The target is a DUF4176 domain-containing protein from Bacillaceae.

Target sequence: MLYSKKYLPVGSVIGLENDARRLMVIGRQLYSETNNVIRDYAAVSFPNGFIDAQEKFILFDNDDIAIVYHYGYVDEMEMELDRLLTEAESKKD

Starting binder sequence: SISEELERKASEIEAYVEESYGKAVFKDPADENIVEQMVGLLMKLISKIKKSDDLEKKIFLMEALKANLAIYKKKLEEIKEENQ

In silico complex, binder last:
């Protein structure tokens, strides 16, 4: 059985359901003070990144992802962080 | 019906993914991690196609499934070349 809680590596380029934009993942497990929830991802527009300092990053969850165009760089450091994020999610209950 | 054809195609893709993933040999744990995530998304899309009762949604999901499948196939080819 595949685990649905693993996180995409930062640098992954994805598309959301019903959204034509391409987004690049820059963060994982982001706390949103506005909604008092933790979101699975933060992303910026691909290929632009941030164009100006006032541009906001986009928050979404694993279930919103329809396509992954590119999986970000994965090495032992990235896998260790993914393990820690997964453990942190389990302990919040 | 178009809906039934989409579900049959999704089942064909599912069988392909199960067989190809079951045969894959990973020398690099990073590759195994990435492919496992690819398979997870493919199976999620397949499940959504089979559960949807909205034809327009099924069509969108099938296009997403095909795009992800192409990327998965390319990744598996790269891994096979590295194993040689």
């Amino acid at each position: 059985m595949l685990y649905s809680k693993k996180y995409l590596p930062v640098g992954s380029v994805i598309g959301l359901e019903n959204d034509a934009r391409r987004l690049m993942v820059i963060g994982r497990q982001l706390y949103s003070e506005t909604n008092n929830v933790i979101r699975d991802y933060a992303a910026v527009s691909f290929p632009n990144g941030f164009i100006d300092a006032q541009e906001k990053f986009i928050l979404f969850d694993n279930d919103d992802i329809a396509i992954v165009y590119h999986y970000g760089y994965v090495d032992e450091m990235e896998m260790e962080l993914d393990r820690l994020l997964t453990e942190a999610e389990s302990k919040k209950d | 019906s178009i809906s039934e054809e989409l579900e049959r195609k999704a089942s064909e893709i599912e069988a392909y993914v199960e067989e190809s993933y079951g045969k894959a040999v990973f020398k690099d744990p990073a590759d195994e991690n990435i492919v496992e995530q690819m398979v997870g998304l493919l199976m999620k899309l397949i499940s959504k196609i089979k559960k949807s009762d909205d034809l327009e949604k099924k069509i969108f999901l099938m296009e997403a499934l095909k795009a992800n499948l192409a990327i998965y196939k390319k990744k598996l080819e790269e891994i096979k070349e590295e194993n040689q």

Every structure and outcome described here is a computed prediction, and none rests on measurement.

## Design 1: L45M

Replacing L45 with methionine lowers predicted affinity. In the parent, the best design so far, this leucine in the binder's second helix only grazes target A66. The variant cannot be placed reliably on the target, so its contacts are unknown. A longer, more flexible side chain may fit less well here. The starting design remains the parent.

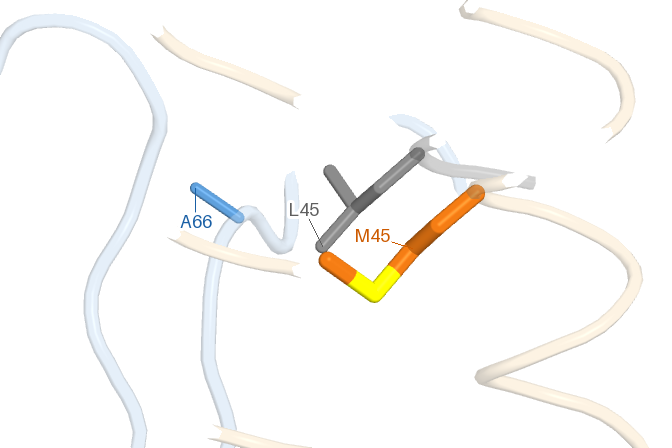
L45M beside target A66, with the old side chain in gray, the new one in orange and the target in blue. Each close-up shows one of several predicted models, with close polar atoms joined by dashes; the text counts only contacts that most of the models share.

## Design 2: K57F

With K57F, in the binder's third helix, predicted affinity falls sharply. The lysine makes only glancing contact with target E17, and the variant has no dependable bound position. Phenylalanine may suit this acidic loop poorly because it trades a complementary charge for an uncharged ring. The replacement is dropped.

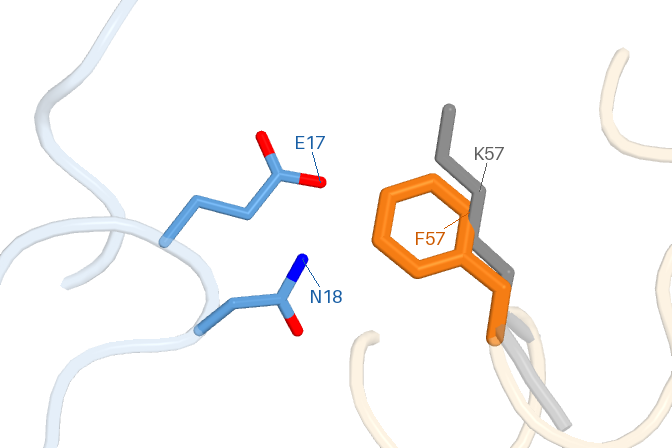
K57F laid onto the parent's pose, with target E17 and N18.

## Design 3: A67N and N68V

Together, A67N and N68V make the modelled interface deteriorate severely. Both original binder residues rest against target I67, and N68 also hydrogen-bonds to the backbone of target A66 and V68, on the same strand. The variant's placement is uncertain. Valine has no side-chain group to form those bonds, and asparagine at 67 brings polarity against a hydrophobic residue, so either could be responsible. Neither is kept.

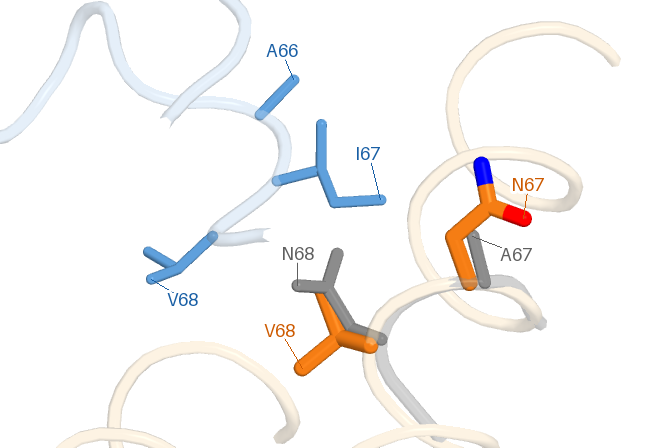
N68V and A67N laid onto the parent's pose, with target A66, I67 and V68.

## Design 4: A30E and L41K

The pair A30E and L41K brings a large fall in predicted affinity. In the parent's second helix, A30 meets target V74 and L41 meets target I67. No trustworthy arrangement emerges for the variant. Both replacements put charge where nonpolar surfaces met, which probably carries a cost in shedding water, though their effects cannot be separated. Both are discarded.

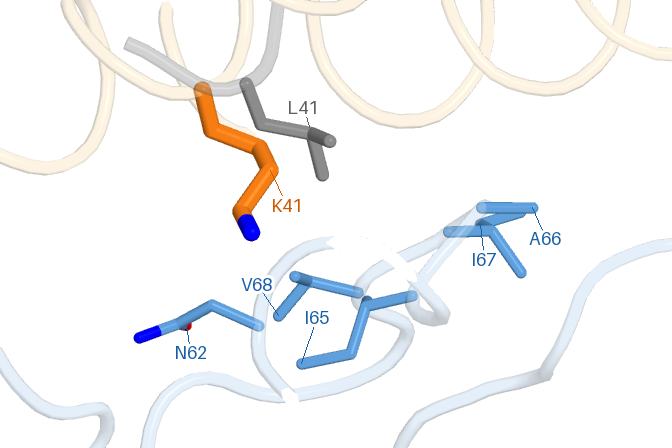
L41K with target N62, I65, A66, I67 and V68.

## Design 5: F60W and I71L

When F60W is combined with I71L, the modelled interface deteriorates. On the third helix, binder F60 lies against target E17, N18 and A66, and binder I71 against target Y69. How the variant sits is unresolved. Both replacements stay hydrophobic, which suggests that ring size or branching matters at one or both sites. The parent is unchanged.

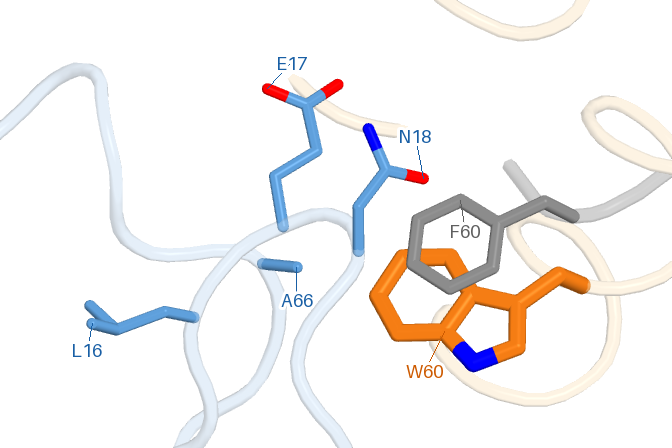
F60W with target L16, E17, N18 and A66.

## Design 6: N68W

Predicted affinity falls with N68W alone, and the binder's position becomes uncertain. The parent's asparagine can both donate and accept hydrogen bonds, which suits the backbone of target A66 and V68. A bulky tryptophan probably cannot reproduce that pairing, whatever it might offer target I67. N68 stays.

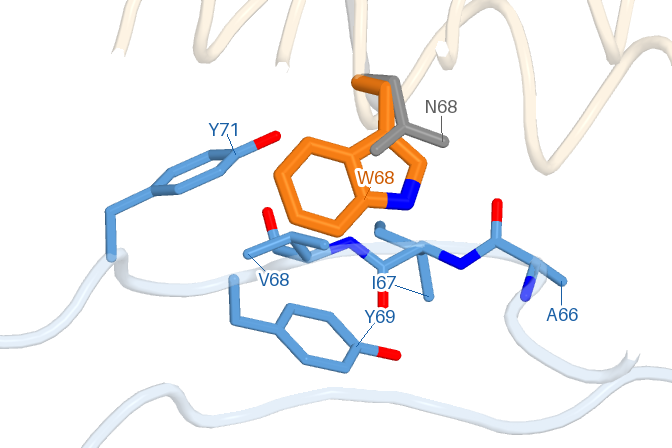
N68W laid onto the parent's pose, with target A66, I67, V68, Y69 and Y71.

## Design 7: N33H and G40M

With N33H and G40M, both in the second helix, predicted affinity rises greatly. N33 only brushes target K6 and M79, whereas H33 settles against target V74, M79 and D82. G40 has no lasting contact, but M40 reaches target K6, and binder E36 now lies against that lysine too.

Histidine's flat, polar ring plausibly suits a patch that mixes hydrophobic and acidic residues. Methionine can cover the hydrocarbon part of a lysine and also favors a helix more than glycine does. The gain belongs to the pair, and this design becomes the parent.

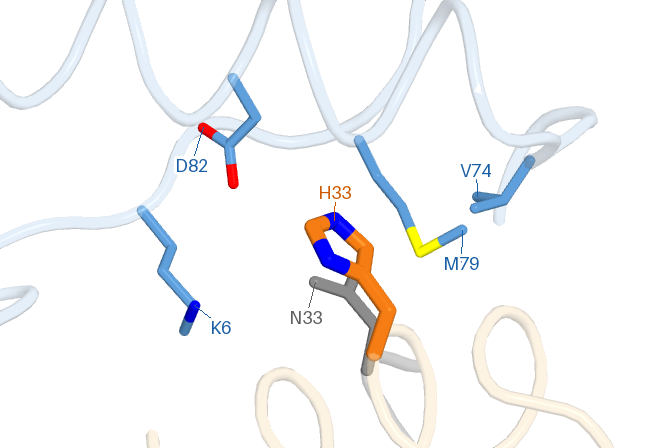
N33H with target K6, V74, M79 and D82.

## Design 8: L41I

L41I leaves predicted affinity essentially unchanged. In the new parent, L41 rests on target V68. Isoleucine keeps that contact and also reaches target Y71, with no evident benefit. The site appears to accept either hydrophobic shape, and leucine is retained.

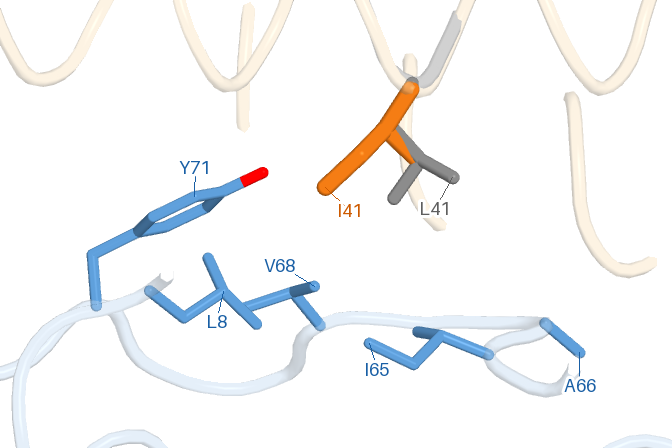
L41I with target L8, I65, A66, V68 and Y71.

## Design 9: K48E and F60L

The modelled interface deteriorates badly under K48E and F60L. In the parent, K48 on the second helix hydrogen-bonds to the backbone of target D63, while F60 covers target E17 and A66. The variant yields no reliable complex. Glutamate may be repelled by these acidic surroundings, and leucine offers less surface than phenylalanine, but the loss cannot be assigned to either alone. Neither is carried forward.

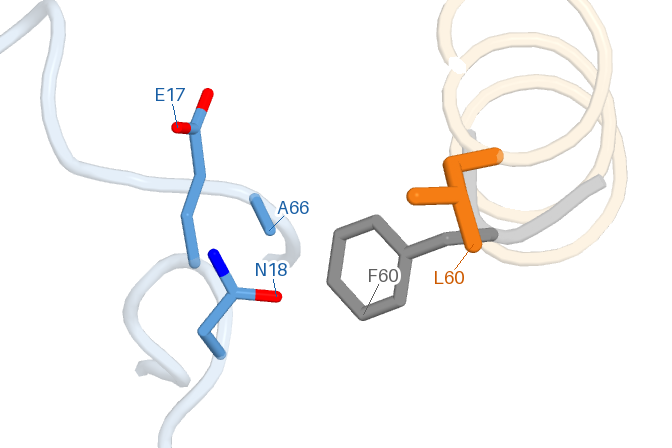
F60L with target E17, N18 and A66.

## Design 10: M38E

M38E lowers predicted affinity steeply. Methionine and glutamate both lie against target Y71 from the second helix, but in the variant binder E36 no longer nestles against target K6. A carboxylate is probably a poor partner for the aromatic ring, and it may disturb the helix's seating. A contact can thus persist while its chemistry worsens. M38 stays.

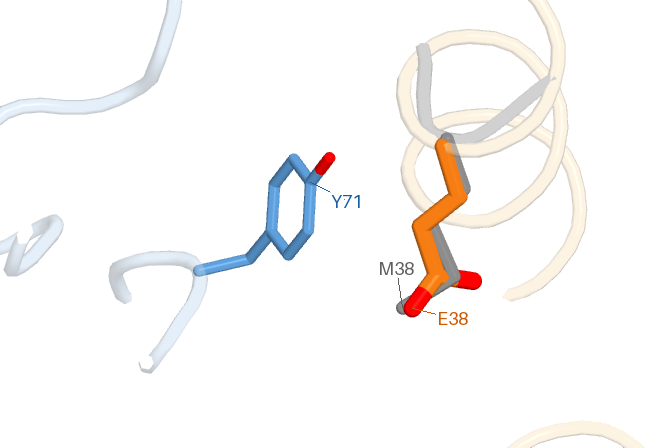
M38E with target Y71.

## Design 11: K44A

The modelled interface holds steady with K44A. The parent's lysine, on the second helix, hydrogen-bonds to the backbone of target N62, while alanine makes no persistent contact. That bond evidently adds little, perhaps because water can readily substitute for it. The parent keeps K44.

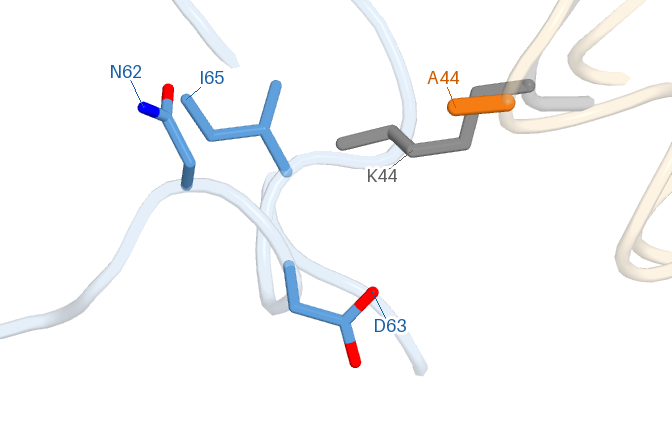
K44A with target N62, D63 and I65.

## Design 12: P29S

Predicted affinity hardly moves with P29S, near the start of the second helix. Serine preserves proline's contact with target M79 and adds a hydrogen bond to target E76. A bond at the rim of an interface competes with water, which may explain the lack of gain. The replacement is not adopted.

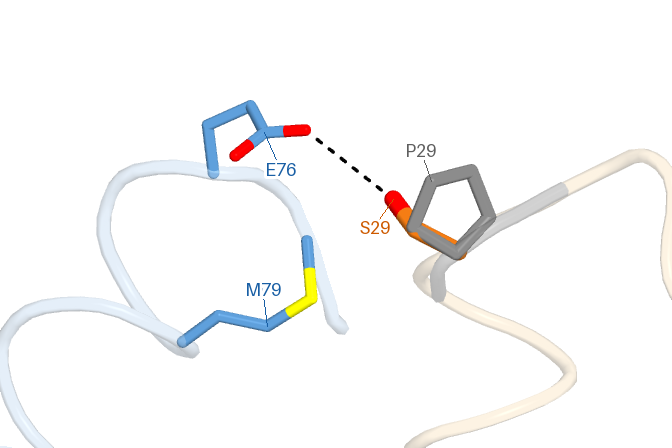
P29S with target E76 and M79.

## Design 13: N68I

After N68I, predicted affinity falls heavily and the binder has no settled placement. Isoleucine is much nearer to asparagine in size than tryptophan is, yet its side chain cannot hydrogen-bond to the backbone of target A66 and V68. Loss of that pairing fits every replacement tried at binder position 68, although it does not explain why isoleucine fares worse than tryptophan. N68 is retained.

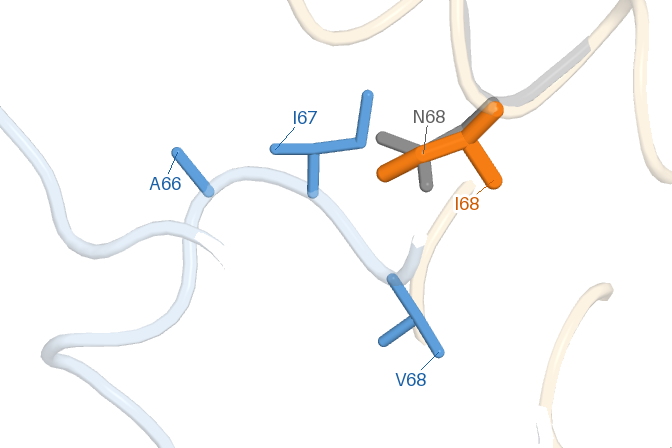
N68I laid onto the parent's pose, with target A66, I67 and V68.

## Design 14: L45F

L45F makes the modelled interface deteriorate. Phenylalanine presses against target A66, which leucine only skims, and binder I71 gains contact with target I67. However, binder Q37 loses target L8, binder K48 loses its bond to the D63 backbone, and binder F60 leaves target A66. The ring seems to gain its contact at the expense of others. As with methionine, a longer side chain may be hard to accommodate, and L45 stays.

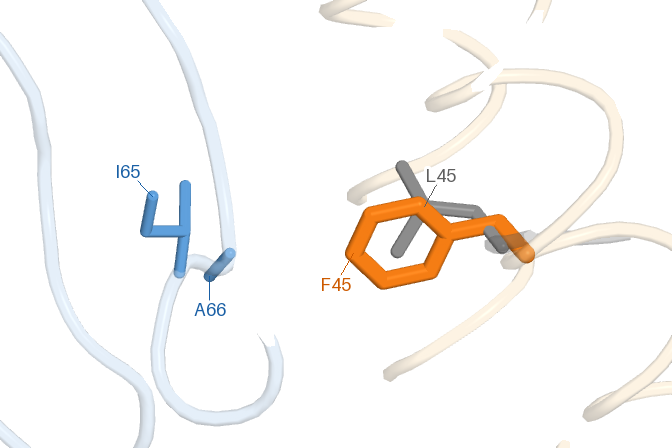
L45F with target I65 and A66.

## Design 15: P29I

Predicted affinity falls with P29I. Isoleucine touches target M79 just as proline does, but binder E36 loses its close fit against target K6. Since serine is tolerated, the branched bulk may be shifting this end of the helix, though the contacts do not settle the cause. Proline is kept.

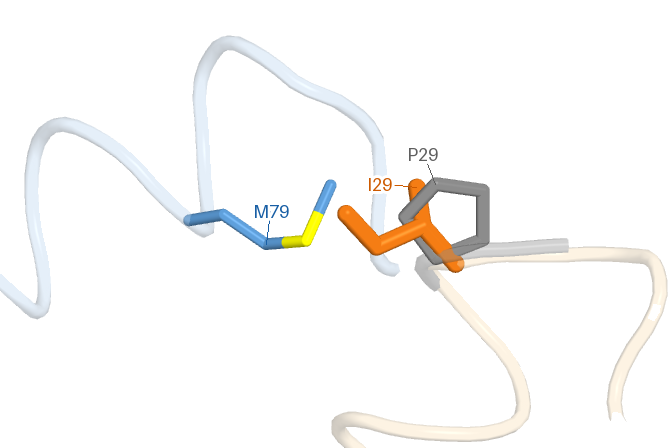
P29I with target M79.

## Design 16: Q37L

The modelled interface improves with Q37L, in the middle of the second helix. Glutamine lies against target K6 and L8 and hydrogen-bonds to the backbone of target Y7. Leucine gives up that bond, keeps K6 and L8, and adds target Y71. A leucine, an aromatic ring and a lysine's hydrocarbon stem make largely nonpolar surroundings, so better hydrophobic burial probably outweighs the lost bond. This design becomes the parent.

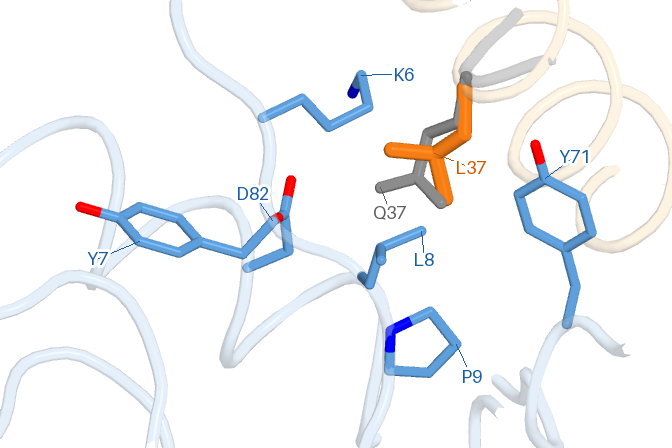
Q37L with target K6, Y7, L8, P9, Y71 and D82.

## Design 17: P29S

On the parent carrying L37, P29S again leaves predicted affinity about level. Serine maintains proline's contact with target M79, this time without the bond to target E76. The similar outcome with and without that bond suggests that it matters little. P29 remains.

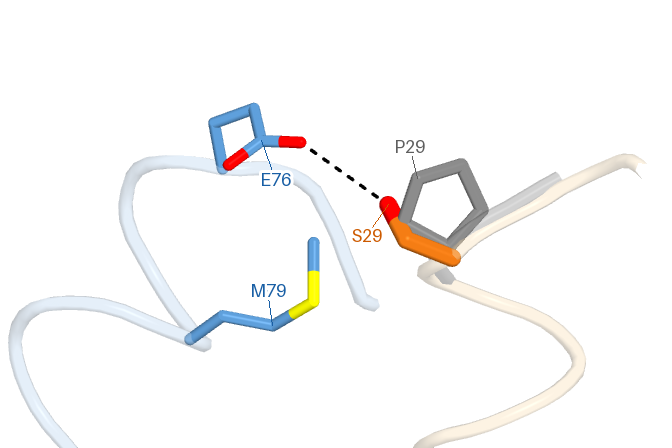
P29S with target E76 and M79.

## Design 18: Y21Q

Y21Q, in the binder's first helix, makes no appreciable difference to the modelled interface. Tyrosine has only a faint contact with target L2, and glutamine has no consistent partner. The position appears peripheral to binding, and the parent keeps its tyrosine.

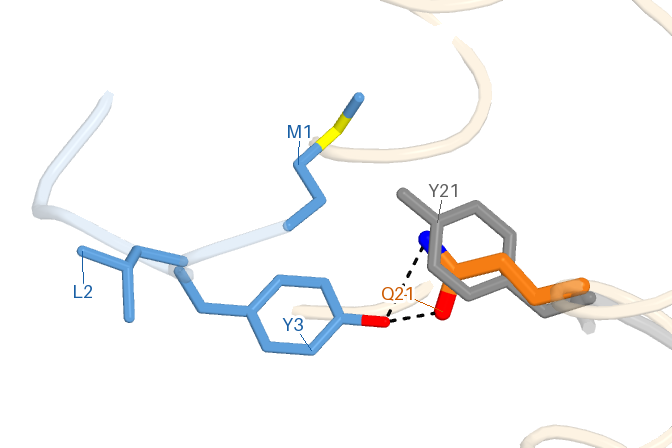
Y21Q with target M1, L2 and Y3.

## Design 19: M40E

With M40E, predicted affinity stays much the same. Methionine lies along target K5 and K6, whereas glutamate only grazes target S4 and K6. Attraction to this lysine-rich loop may offset the lost packing. Alternatively, methionine's contacts may be worth little, which would point to H33 as the main source of the gain in design 7, though N33H is never tested alone. M40 is retained.

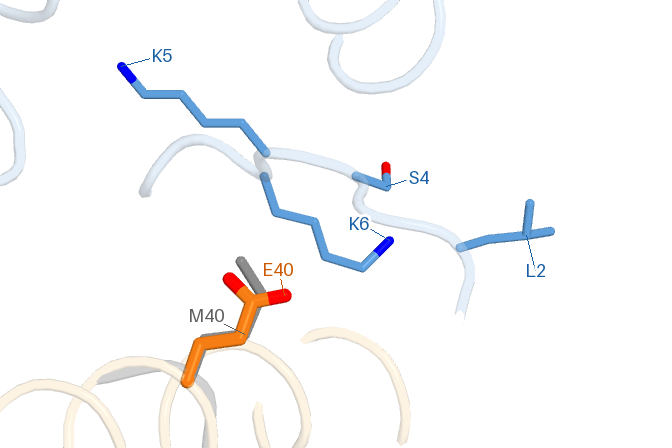
M40E with target L2, S4, K5 and K6.

## What the predictions favor

The best design is design 16, which carries N33H, Q37L and G40M. Its modelled interface is confidently placed, and its predicted affinity is far above that of the starting binder.

Final binder sequence: SISEELERKASEIEAYVEESYGKAVFKDPADEHIVELMVMLLMKLISKIKKSDDLEKKIFLMEALKANLAIYKKKLEEIKEENQ

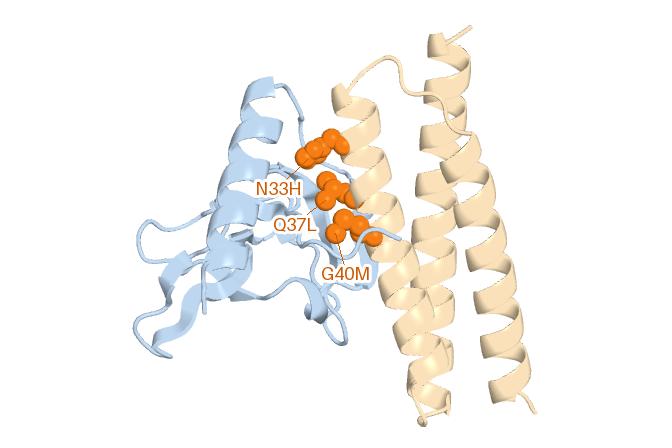
The final complex, with the target in pale blue, the binder in pale orange and the side chains that differ from the start as orange spheres.

Along the binder's second helix, the predictions favor a hydrophobic face against target L8, V68, Y71 and V74. It includes A30 and I34, leucine at 37, methionine at 38, and leucine or isoleucine at 41. Beside it, histidine at 33 covers target K6, V74, M79 and D82, and E36 forms a salt bridge with target K6. Binder position 40 accepts methionine or glutamate.

On the third helix, the clearest preference is for asparagine at 68, hydrogen-bonded to the backbone of target A66 and V68. Binder F60, A64, A67 and I71 supply nonpolar contacts along the same target strand. Lysines at binder positions 48 and 57 appear to suit the acidic region around target E17 and D63. The evidence for positions 30, 48, 60, 67 and 71 is less direct, since they change only in pairs.

The predictions disfavor charge on the hydrophobic face, most clearly at binder position 38, along with hydrophobic substitutes for N68, an aromatic ring at 57, longer side chains at 45 and isoleucine at 29. Positions 21 and 44 appear more forgiving. Hydrogen bonds are best judged by their setting: those of binder Q37 and K44 can go without a predicted penalty, while those of N68 appear to anchor the binder to the target strand.